# An antibody Fv against a Burkholderiaceae phage tail protein

Target phage tail protein: MTNPIFPADPKQDSKYYEVELEDPTLRTNMEGGYVVTRPKHTRKPRRTFKSGCTSITTDQRKVLENFYDLVRGGSVIFDWTDPVTGTVFQVRFKEKISFKYTGVGTAQLWDVTFTLEQA

Starting Fv, each chain numbered sequentially: VH: EVQLVESGGGLVKPGGSLRLSCAASGFTFSNYQMSWVRQTPEKRLEWVATINYRLLGTYFPDSVQGRFTISRDNAKNSLYLQMNSLRAEDTAVYYCARHEEYEDVQIMASWGQGTTVTVSS VL: DIVMTQTPLSLSVTPGQPASISCKSSQSVLYFDGKNLLNWYLQKPGQSPQLLIYLGSNRASGVPDRFSGSGSGTDFTLKISRVEAEDVGVYYCLQNYGMLHTFGGGTKVEIK

Predicted starting complex, target first:
């Protein structure tokens, strides 16, 4: 069984790249206003990745839209290459993929951003 | 035992083309990211191409972008570098390199012995 | 592109004495989790390059403990505590932050 594969083109770049670890702390509000904390999970924290592509064409935008549709938004796990480390992670979309028009003159160009959570 | 053997180097005139091969053995070739790195006569090392195994993505520096193509044939355990529009500055020893994953990072860890490309009138 | 500046260009070292090589990057190569995406290679005469140090400070398999890497962000150092005849060659740093990789210019180490 093989996961779908995030498109190799358009290429991701570092402009929108961010990584967060999940908060490993479980917090419970107690009577008297104080908080009790403990580890939320015994496993390693999972990662949330933000990434994107800068100055892509409308055709390239369509490639990413079609992929988002193929995985039914956040429903299907897919393989994604981290553009900083080169490592392949199994992820799903955490939020809607976002496109911003950045064209100048006659050029129709877009920036794309997306947020992925490790499965 | 990991082995990487480059071949296909030679003498070629400026503007010409050459195709390098790297034969891999001793590991499951289809699972590894692969690169080409060249060493100039001045002993500088320059990365020239990377191919990802999963996404089939290819990456190049500006100096060779549009002139070089990297490819792989997983059934033949082989990596290729097609070099077009060759220039004198492309003269170098070309190494095939296998990445390994250390702490979730891809790192060039194993290198072949190299094949020499000379671009001269 | 991230430019890697390596100094000195060459070293001539008396056997048994220490050596130190500097590598500086034009941008930080520090990843969010504290790993430095910087590696060191040695090319001995007549051989292909071999990995010495990965991720700033980790010795590759089989590398003697007289080799150590240190530094973070933009400034990195490779140290050889006692240079031996077999350590002769050219040393290179490599940054691998992202998919566009760049080497330092190299440092030739010789025995005098």
């Amino acid at each position: 069984m093989t996961n779908p594969i995030f498109p190799a083109d358009p290429k991701q770049d570092s402009k929108y790249y961010e990584v967060e670890l999940e908060d490993p702390t479980l917090r419970t509000n107690m009577e008297g206003g104080y908080v009790v904390t403990r580890p939320k999970h015994t496993r390693k924290p999972r990662r949330t990745f933000k990434s994107g592509c800068t100055s892509i064409t409308t055709d390239q935008r369509k490639v990413l839209e079609n992929f988002y549709d193929l995985v039914r938004g956040g429903s299907v796990i897919f393989d994604w290459t981290d553009p900083v480390t080169g490592t392949v992670f199994q992820v799903r979309f955490k939020e809607k993929i976002s496109f911003k028009y950045t064209g100048v003159g006659t050029a129709q160009l877009w920036d794309v951003t997306f947020t992925l959570e490790q499965a | 035992e990991v082995q990487l053997v480059e071949s296909g180097g030679g003498l070629v005139k400026p503007g010409g083309s050459l195709r390098l091969s790297c034969a891999a053995s001793g590991f499951t070739f289809s699972n590894y990211q692969m690169s080409w790195v060249r060493q100039t006569p001045e002993k500088r090392l320059e990365w020239v191409a990377t191919i990802n195994y999963r996404l089939l993505g290819t990456y190049f520096p500006d100096s060779v972008q549009g002139r070089f193509t990297i490819s792989r044939d997983n059934a033949k355990n082989s990596l290729y570098l097609q070099m077009n529009s060759l220039r004198a500055e492309d003269t170098a020893v070309y190494y095939c390199a296998r990445h390994e994953e250390y702490e979730d990072v891809q790192i060039m860890a194993s290198w072949g012995q190299g094949t020499t490309v000379t671009v001269s009138s | 592109d991230i430019v890697m500046t390596q100094t000195p260009l060459s070293l001539s070292v008396t056997p048994g004495q220490p050596a130190s090589i500097s590598c500086k990057s034009s941008q930080s190569v520090l990843y969010f989790d504290g790993k430095n995406l910087l590696n060191w290679y040695l090319q001995k005469p007549g051989q292909s390059p071999q990995l010495l140090i990965y991720l700033g400070s980790n010795r590759a398999s089989g590398v003697p403990d007289r080799f150590s890497g240190s530094g973070s962000g933009t400034d990195f150092t490779l140290k050889i505590s006692r240079v031996e005849a077999e350590d002769v060659g050219v040393y290179y740093c490599l940054q691998n932050y992202g998919m566009l990789h760049t080497f330092g210019g190299g440092t030739k180490v010789e025995i005098k």

All structures and binding effects described here are computed, not measured.

## Heavy CDR2 and the CDR3 loops

Once heavy N52Q + heavy D104E + light Y97I is introduced, the predicted interaction weakens, so the starting design remains the reference. Heavy Gln52 gains a hydrogen bond to target Thr81, and light Ile97 still covers target Val84. Heavy Glu104 pairs with target Lys44 as well as Arg47, but loses a backbone hydrogen bond to target Thr85. Packing on target Val88 and Pro83 also slips. No one substitution can be blamed.

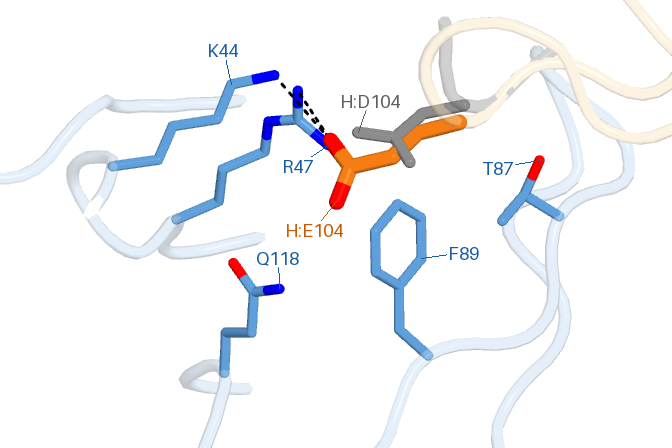
Heavy D104E near target Lys44, Arg47, Thr87 and Phe89, with the old side chain gray, the new one orange and the target blue. Each close-up shows one of several predicted models, with close polar atoms joined by dashes; the discussion ignores those that don't recur across predictions.

Heavy G57K, placed in the reference, shifts predicted binding sharply for the worse. The lysine packs on target Ala8, which the glycine only grazed, but heavy Tyr59 comes off target Lys11. The loop may need glycine's backbone freedom here.

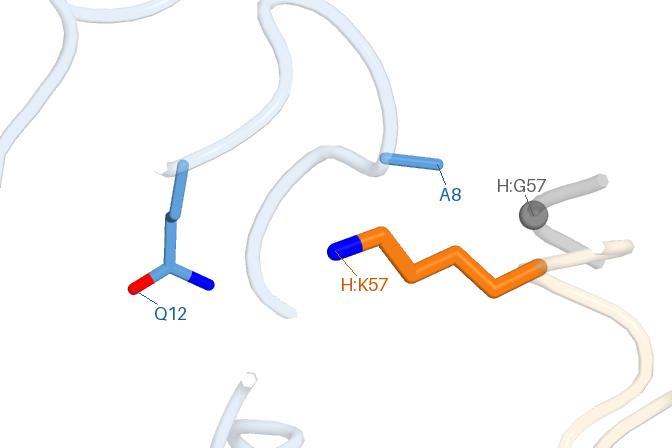
Heavy G57K beside target Ala8 and Gln12.

Introducing heavy Y59Q greatly decreases predicted affinity. The tyrosine lies against target Lys11, whereas glutamine hardly reaches it. An aromatic face suits lysine's long, charged side chain, and losing it probably explains the drop.

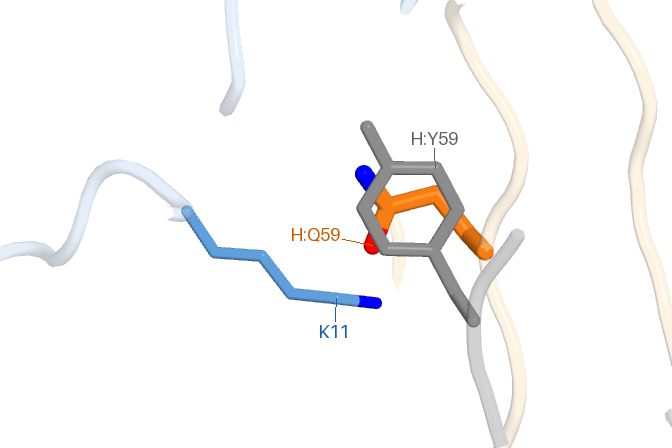
Heavy Y59Q beside target Lys11.

## Light CDR1

Light D33E makes the Fv a better predicted binder and becomes the reference. The aspartate only brushed target Arg47, and the longer glutamate brushes target Leu21 too, which explains little. The clearer gains are remote: heavy Asn52 hydrogen-bonds to the backbone of target Gly86, and heavy Gln106 packs on target Thr85 and bonds to Thr87. The Fv may be seating slightly differently.

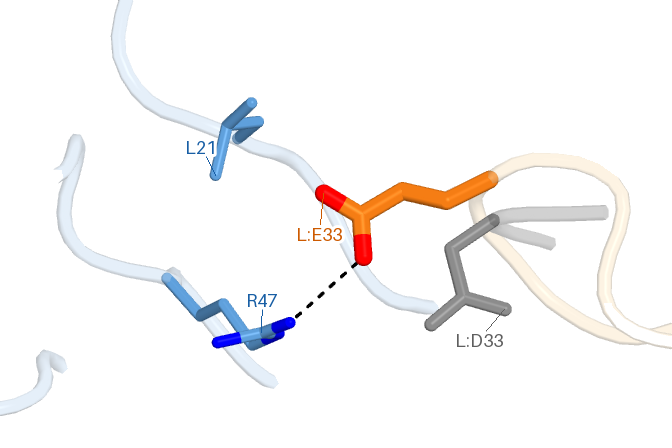
Light D33E near target Leu21 and Arg47.

With light Y31A, the modelled interaction persists about unaltered, and the reference stands. The tyrosine hydrogen-bonded to target Tyr17 and Asp82 and packed on Tyr17, Val19, Val84 and Thr85, while alanine keeps almost none of this. The newly gained heavy-chain contacts also go. Others may compensate, including light Phe32 on target Tyr17.

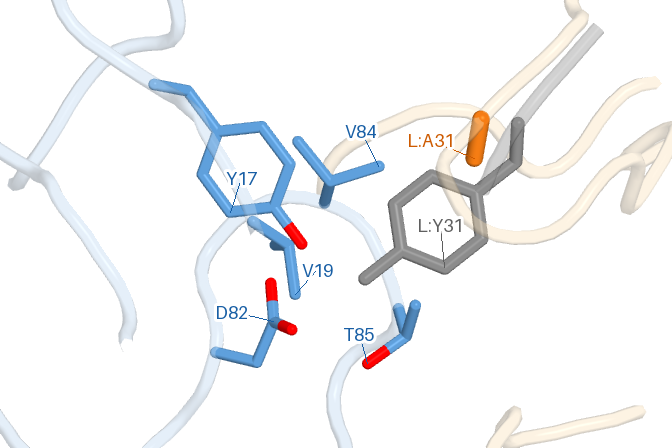
Light Y31A among target Tyr17, Val19, Asp82, Val84 and Thr85.

## Heavy CDR2 around target Thr81 and Ile5

Heavy N52Y + heavy T58Y + heavy E101D moves predicted binding steeply downward. Heavy Tyr52 trades the hydrogen bond to target Gly86 for packing on Thr81. Heavy Tyr58 loses the backbone hydrogen bond to target Lys11, and the shorter heavy Asp101 pulls back from target Thr87. Two new rings may crowd the loop, though the three effects cannot be separated.

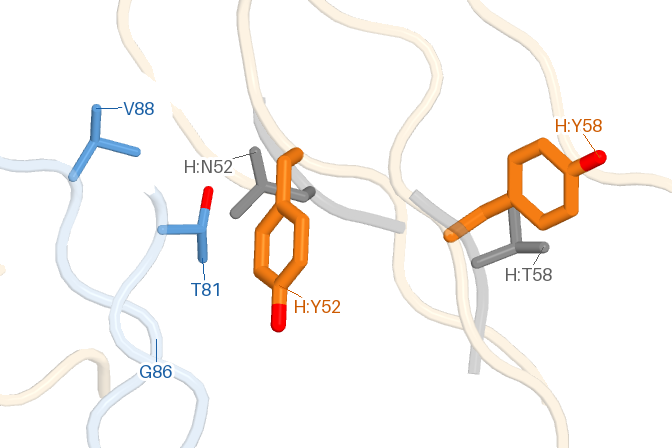
Heavy N52Y + heavy T58Y, with target Thr81, Gly86 and Val88.

Introducing heavy N52M increases predicted affinity, and this variant becomes the reference. Methionine also gives up the bond to target Gly86 and packs on Thr81, while heavy Tyr53 and Arg54 lose contacts with target Val88. The contacts alone do not explain the gain, although a flexible nonpolar chain may fit this spot well.

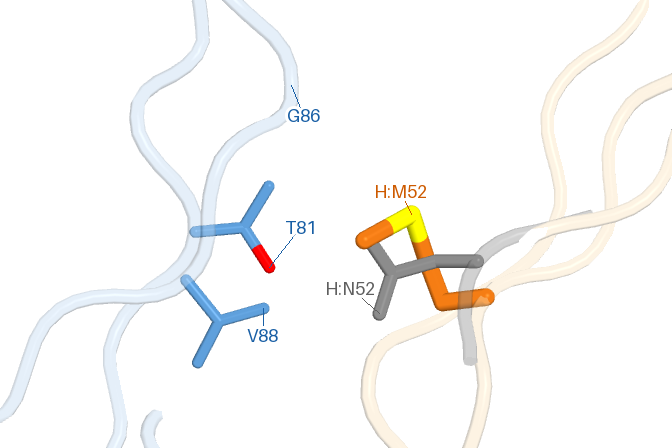
Heavy N52M near target Thr81, Gly86 and Val88.

Heavy L56G + heavy A109D + light A60F makes the Fv bind worse in the model. Heavy Leu56 packed on target Ile5 and Val88, whereas glycine just skims Ala8. The other two positions make no steady target contact before or after. The lost packing is a tempting explanation, but indirect effects of the other substitutions are also possible.

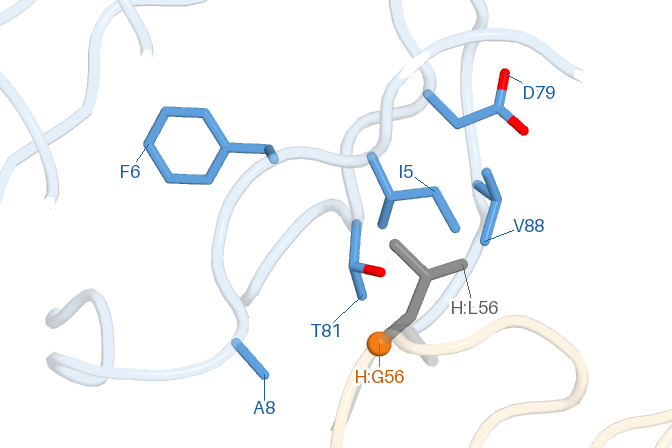
Heavy L56G facing target Ile5, Ala8, Asp79, Thr81 and Val88.

Once heavy L55S is in place, the predicted interaction is much the same, so the leucine stays. In this reference it only grazes target Ile5 and Ala8, as does serine, suggesting there is little hydrophobic contact to lose.

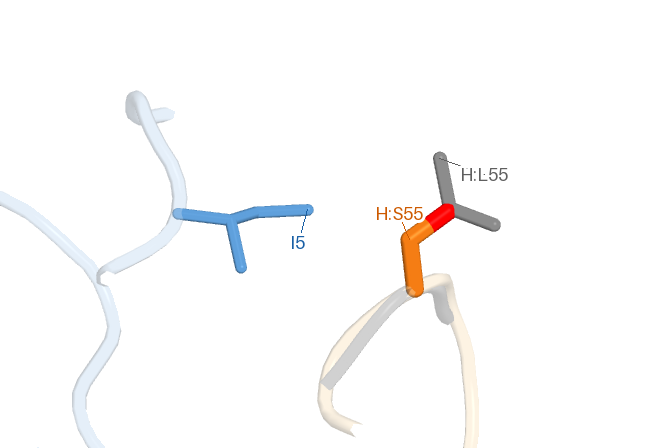
Heavy L55S beside target Ile5.

## Around the target's Pro83 to Thr87 turn

Light M99F leaves predicted binding about where it was and is not kept. Phenylalanine retains methionine's packing on target Gly86 and adds Thr81, while heavy Asp104 loses a salt bridge to target Lys44. The two effects may offset each other.

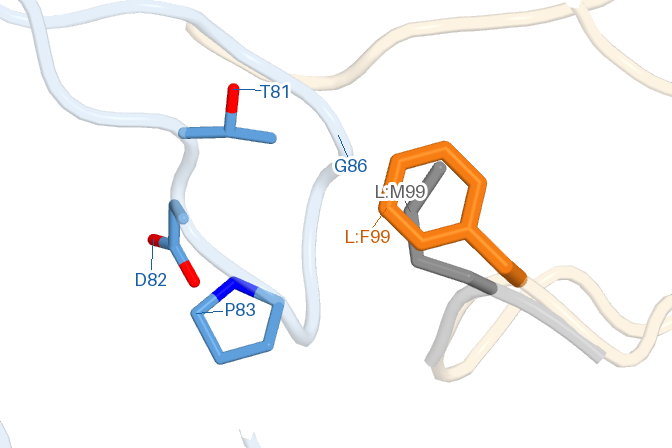
Light M99F near target Thr81, Asp82, Pro83 and Gly86.

Introducing heavy T58M + heavy Q106R + light G98A sharply lowers predicted affinity. The complex cannot be modelled with confidence, so the new contacts are unknown. All three original residues made hydrogen bonds through their backbones: heavy Thr58 to target Lys11, heavy Gln106 to target Thr85, and light Gly98 to target Val84. Such bonds need close approach, which larger side chains could prevent.

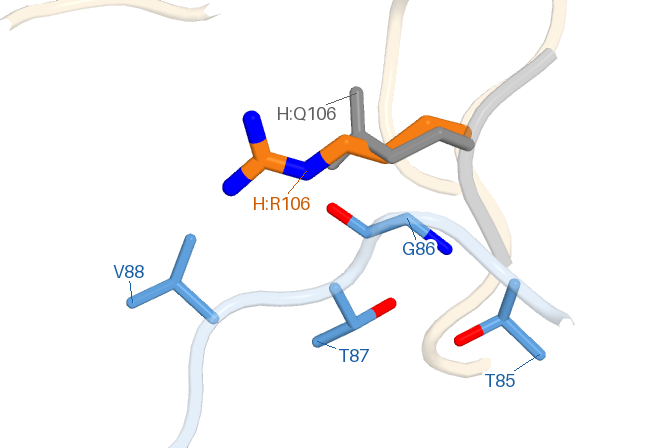
Heavy Q106R with target Thr85, Gly86, Thr87 and Val88.

Light L37F makes the Fv bind no differently, by prediction, and the reference stands. The ring packs on target Val84 and Thr85, where leucine merely brushed Val84, but light Tyr31 loses its hydrogen bond to target Asp82. This looks like an even exchange.

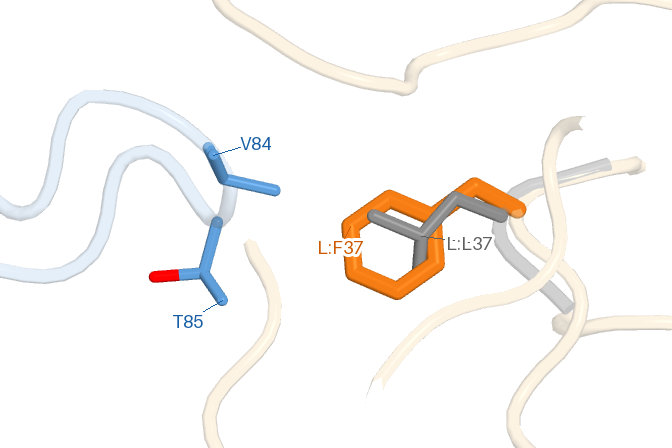
Light L37F beside target Val84 and Thr85.

## Heavy and light loops along the Asp79 to Phe89 hairpin

Once heavy Q33N + heavy L55N + heavy L56G is introduced, the predicted interaction strengthens, giving a new reference. Heavy Asn33 hydrogen-bonds to the backbone of target Gly86, which glutamine scarcely touched, and heavy Asn55 packs on target Ala8. Heavy Gly56 again gives up target Ile5 and Val88, and heavy Met52 leaves target Thr81. However, heavy Arg54 now packs on target Asp79 and Val88, perhaps using the vacated space. The credit belongs to the set, but heavy Leu56 is evidently dispensable in this context.

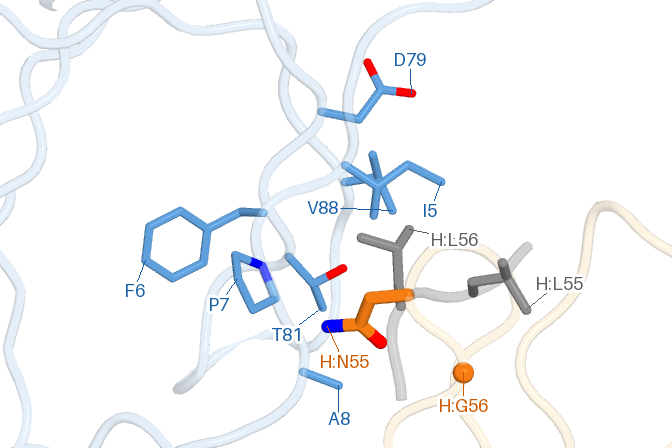
Heavy L56G + heavy L55N near target Ile5, Ala8, Asp79, Thr81 and Val88.

Light Y97F has little effect on predicted binding and is not carried forward. Both rings pack on target Val84, so the hydroxyl appears to add little.

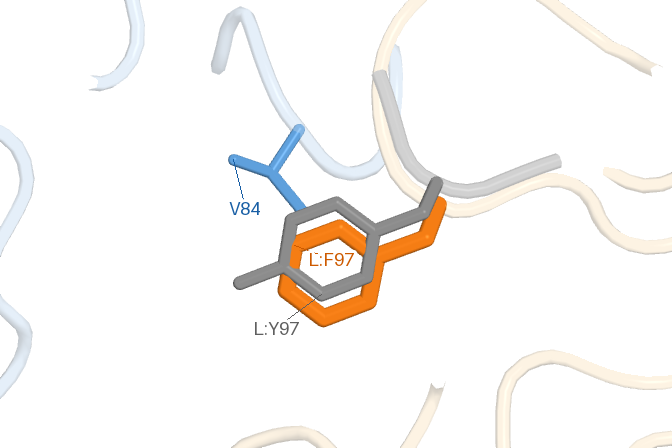
Light Y97F against target Val84.

Introducing heavy N33Q + heavy N55L + heavy D104G greatly reduces predicted affinity. The two reversions remove the bond to target Gly86 and swap packing on Ala8 for Ile5. Heavy Gly104 keeps its backbone bond to target Thr87 but loses the salt bridges to Lys44 and Arg47 and the packing on Phe89. Heavy Arg54 loses several contacts too. Removing an acid from this basic patch is a plausible cause, though it is not tested alone.

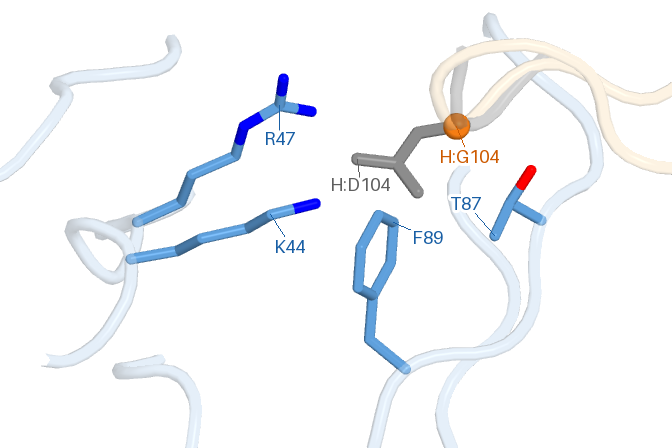
Heavy D104G near target Lys44, Arg47, Thr87 and Phe89.

Light Y31S leaves the Fv binding about as well in the model, and the reference is unchanged. Serine makes none of the tyrosine's contacts with target Tyr17, Val19, Val84 and Thr85, while light Glu33 gains packing on target Val19 and Arg47. As with alanine, neighbors seem to cover for the missing ring.

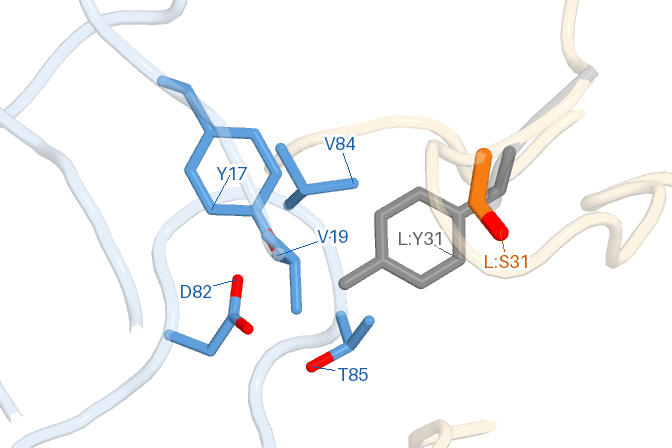
Light Y31S among target Tyr17, Val19, Asp82, Val84 and Thr85.

## What this target wants

The best design carries heavy Q33N + heavy N52M + heavy L55N + heavy L56G + light D33E. It has a confidently modelled interface and is predicted to bind far better than the start.

Final Fv: VH: EVQLVESGGGLVKPGGSLRLSCAASGFTFSNYNMSWVRQTPEKRLEWVATIMYRNGGTYFPDSVQGRFTISRDNAKNSLYLQMNSLRAEDTAVYYCARHEEYEDVQIMASWGQGTTVTVSS VL: DIVMTQTPLSLSVTPGQPASISCKSSQSVLYFEGKNLLNWYLQKPGQSPQLLIYLGSNRASGVPDRFSGSGSGTDFTLKISRVEAEDVGVYYCLQNYGMLHTFGGGTKVEIK

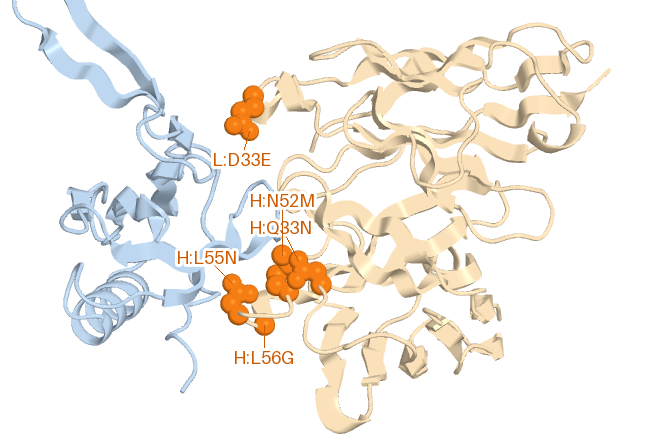
The whole final complex, with the target pale blue, the binder pale orange and side chains that differ from the start as orange spheres.

The predictions favor a binder that follows the backbone of target Val84 to Thr87, hydrogen-bonding through heavy Asn33, Asp104 and Gln106 and light Gly98. They also favor complementary charges: heavy Asp104 against target Lys44 and Arg47, light Glu33 against target Arg47, and heavy Arg54 against target Asp79.

In heavy CDR2, the clearest preferences, each from a single substitution, are methionine at 52, glycine at 57 and tyrosine at 59, whose ring rests on target Lys11. Target Val84 accepts either tyrosine or phenylalanine at light 97.

Light 31 tolerates small residues despite its tyrosine's many contacts, and rings at light 37 or 99 bring no predicted gain. The models argue against lysine at heavy 57 and glutamine at heavy 59. Less certainly, since these changes came only in combinations, they also disfavor removing the acid at heavy 104 or enlarging heavy 58, heavy 106 and light 98.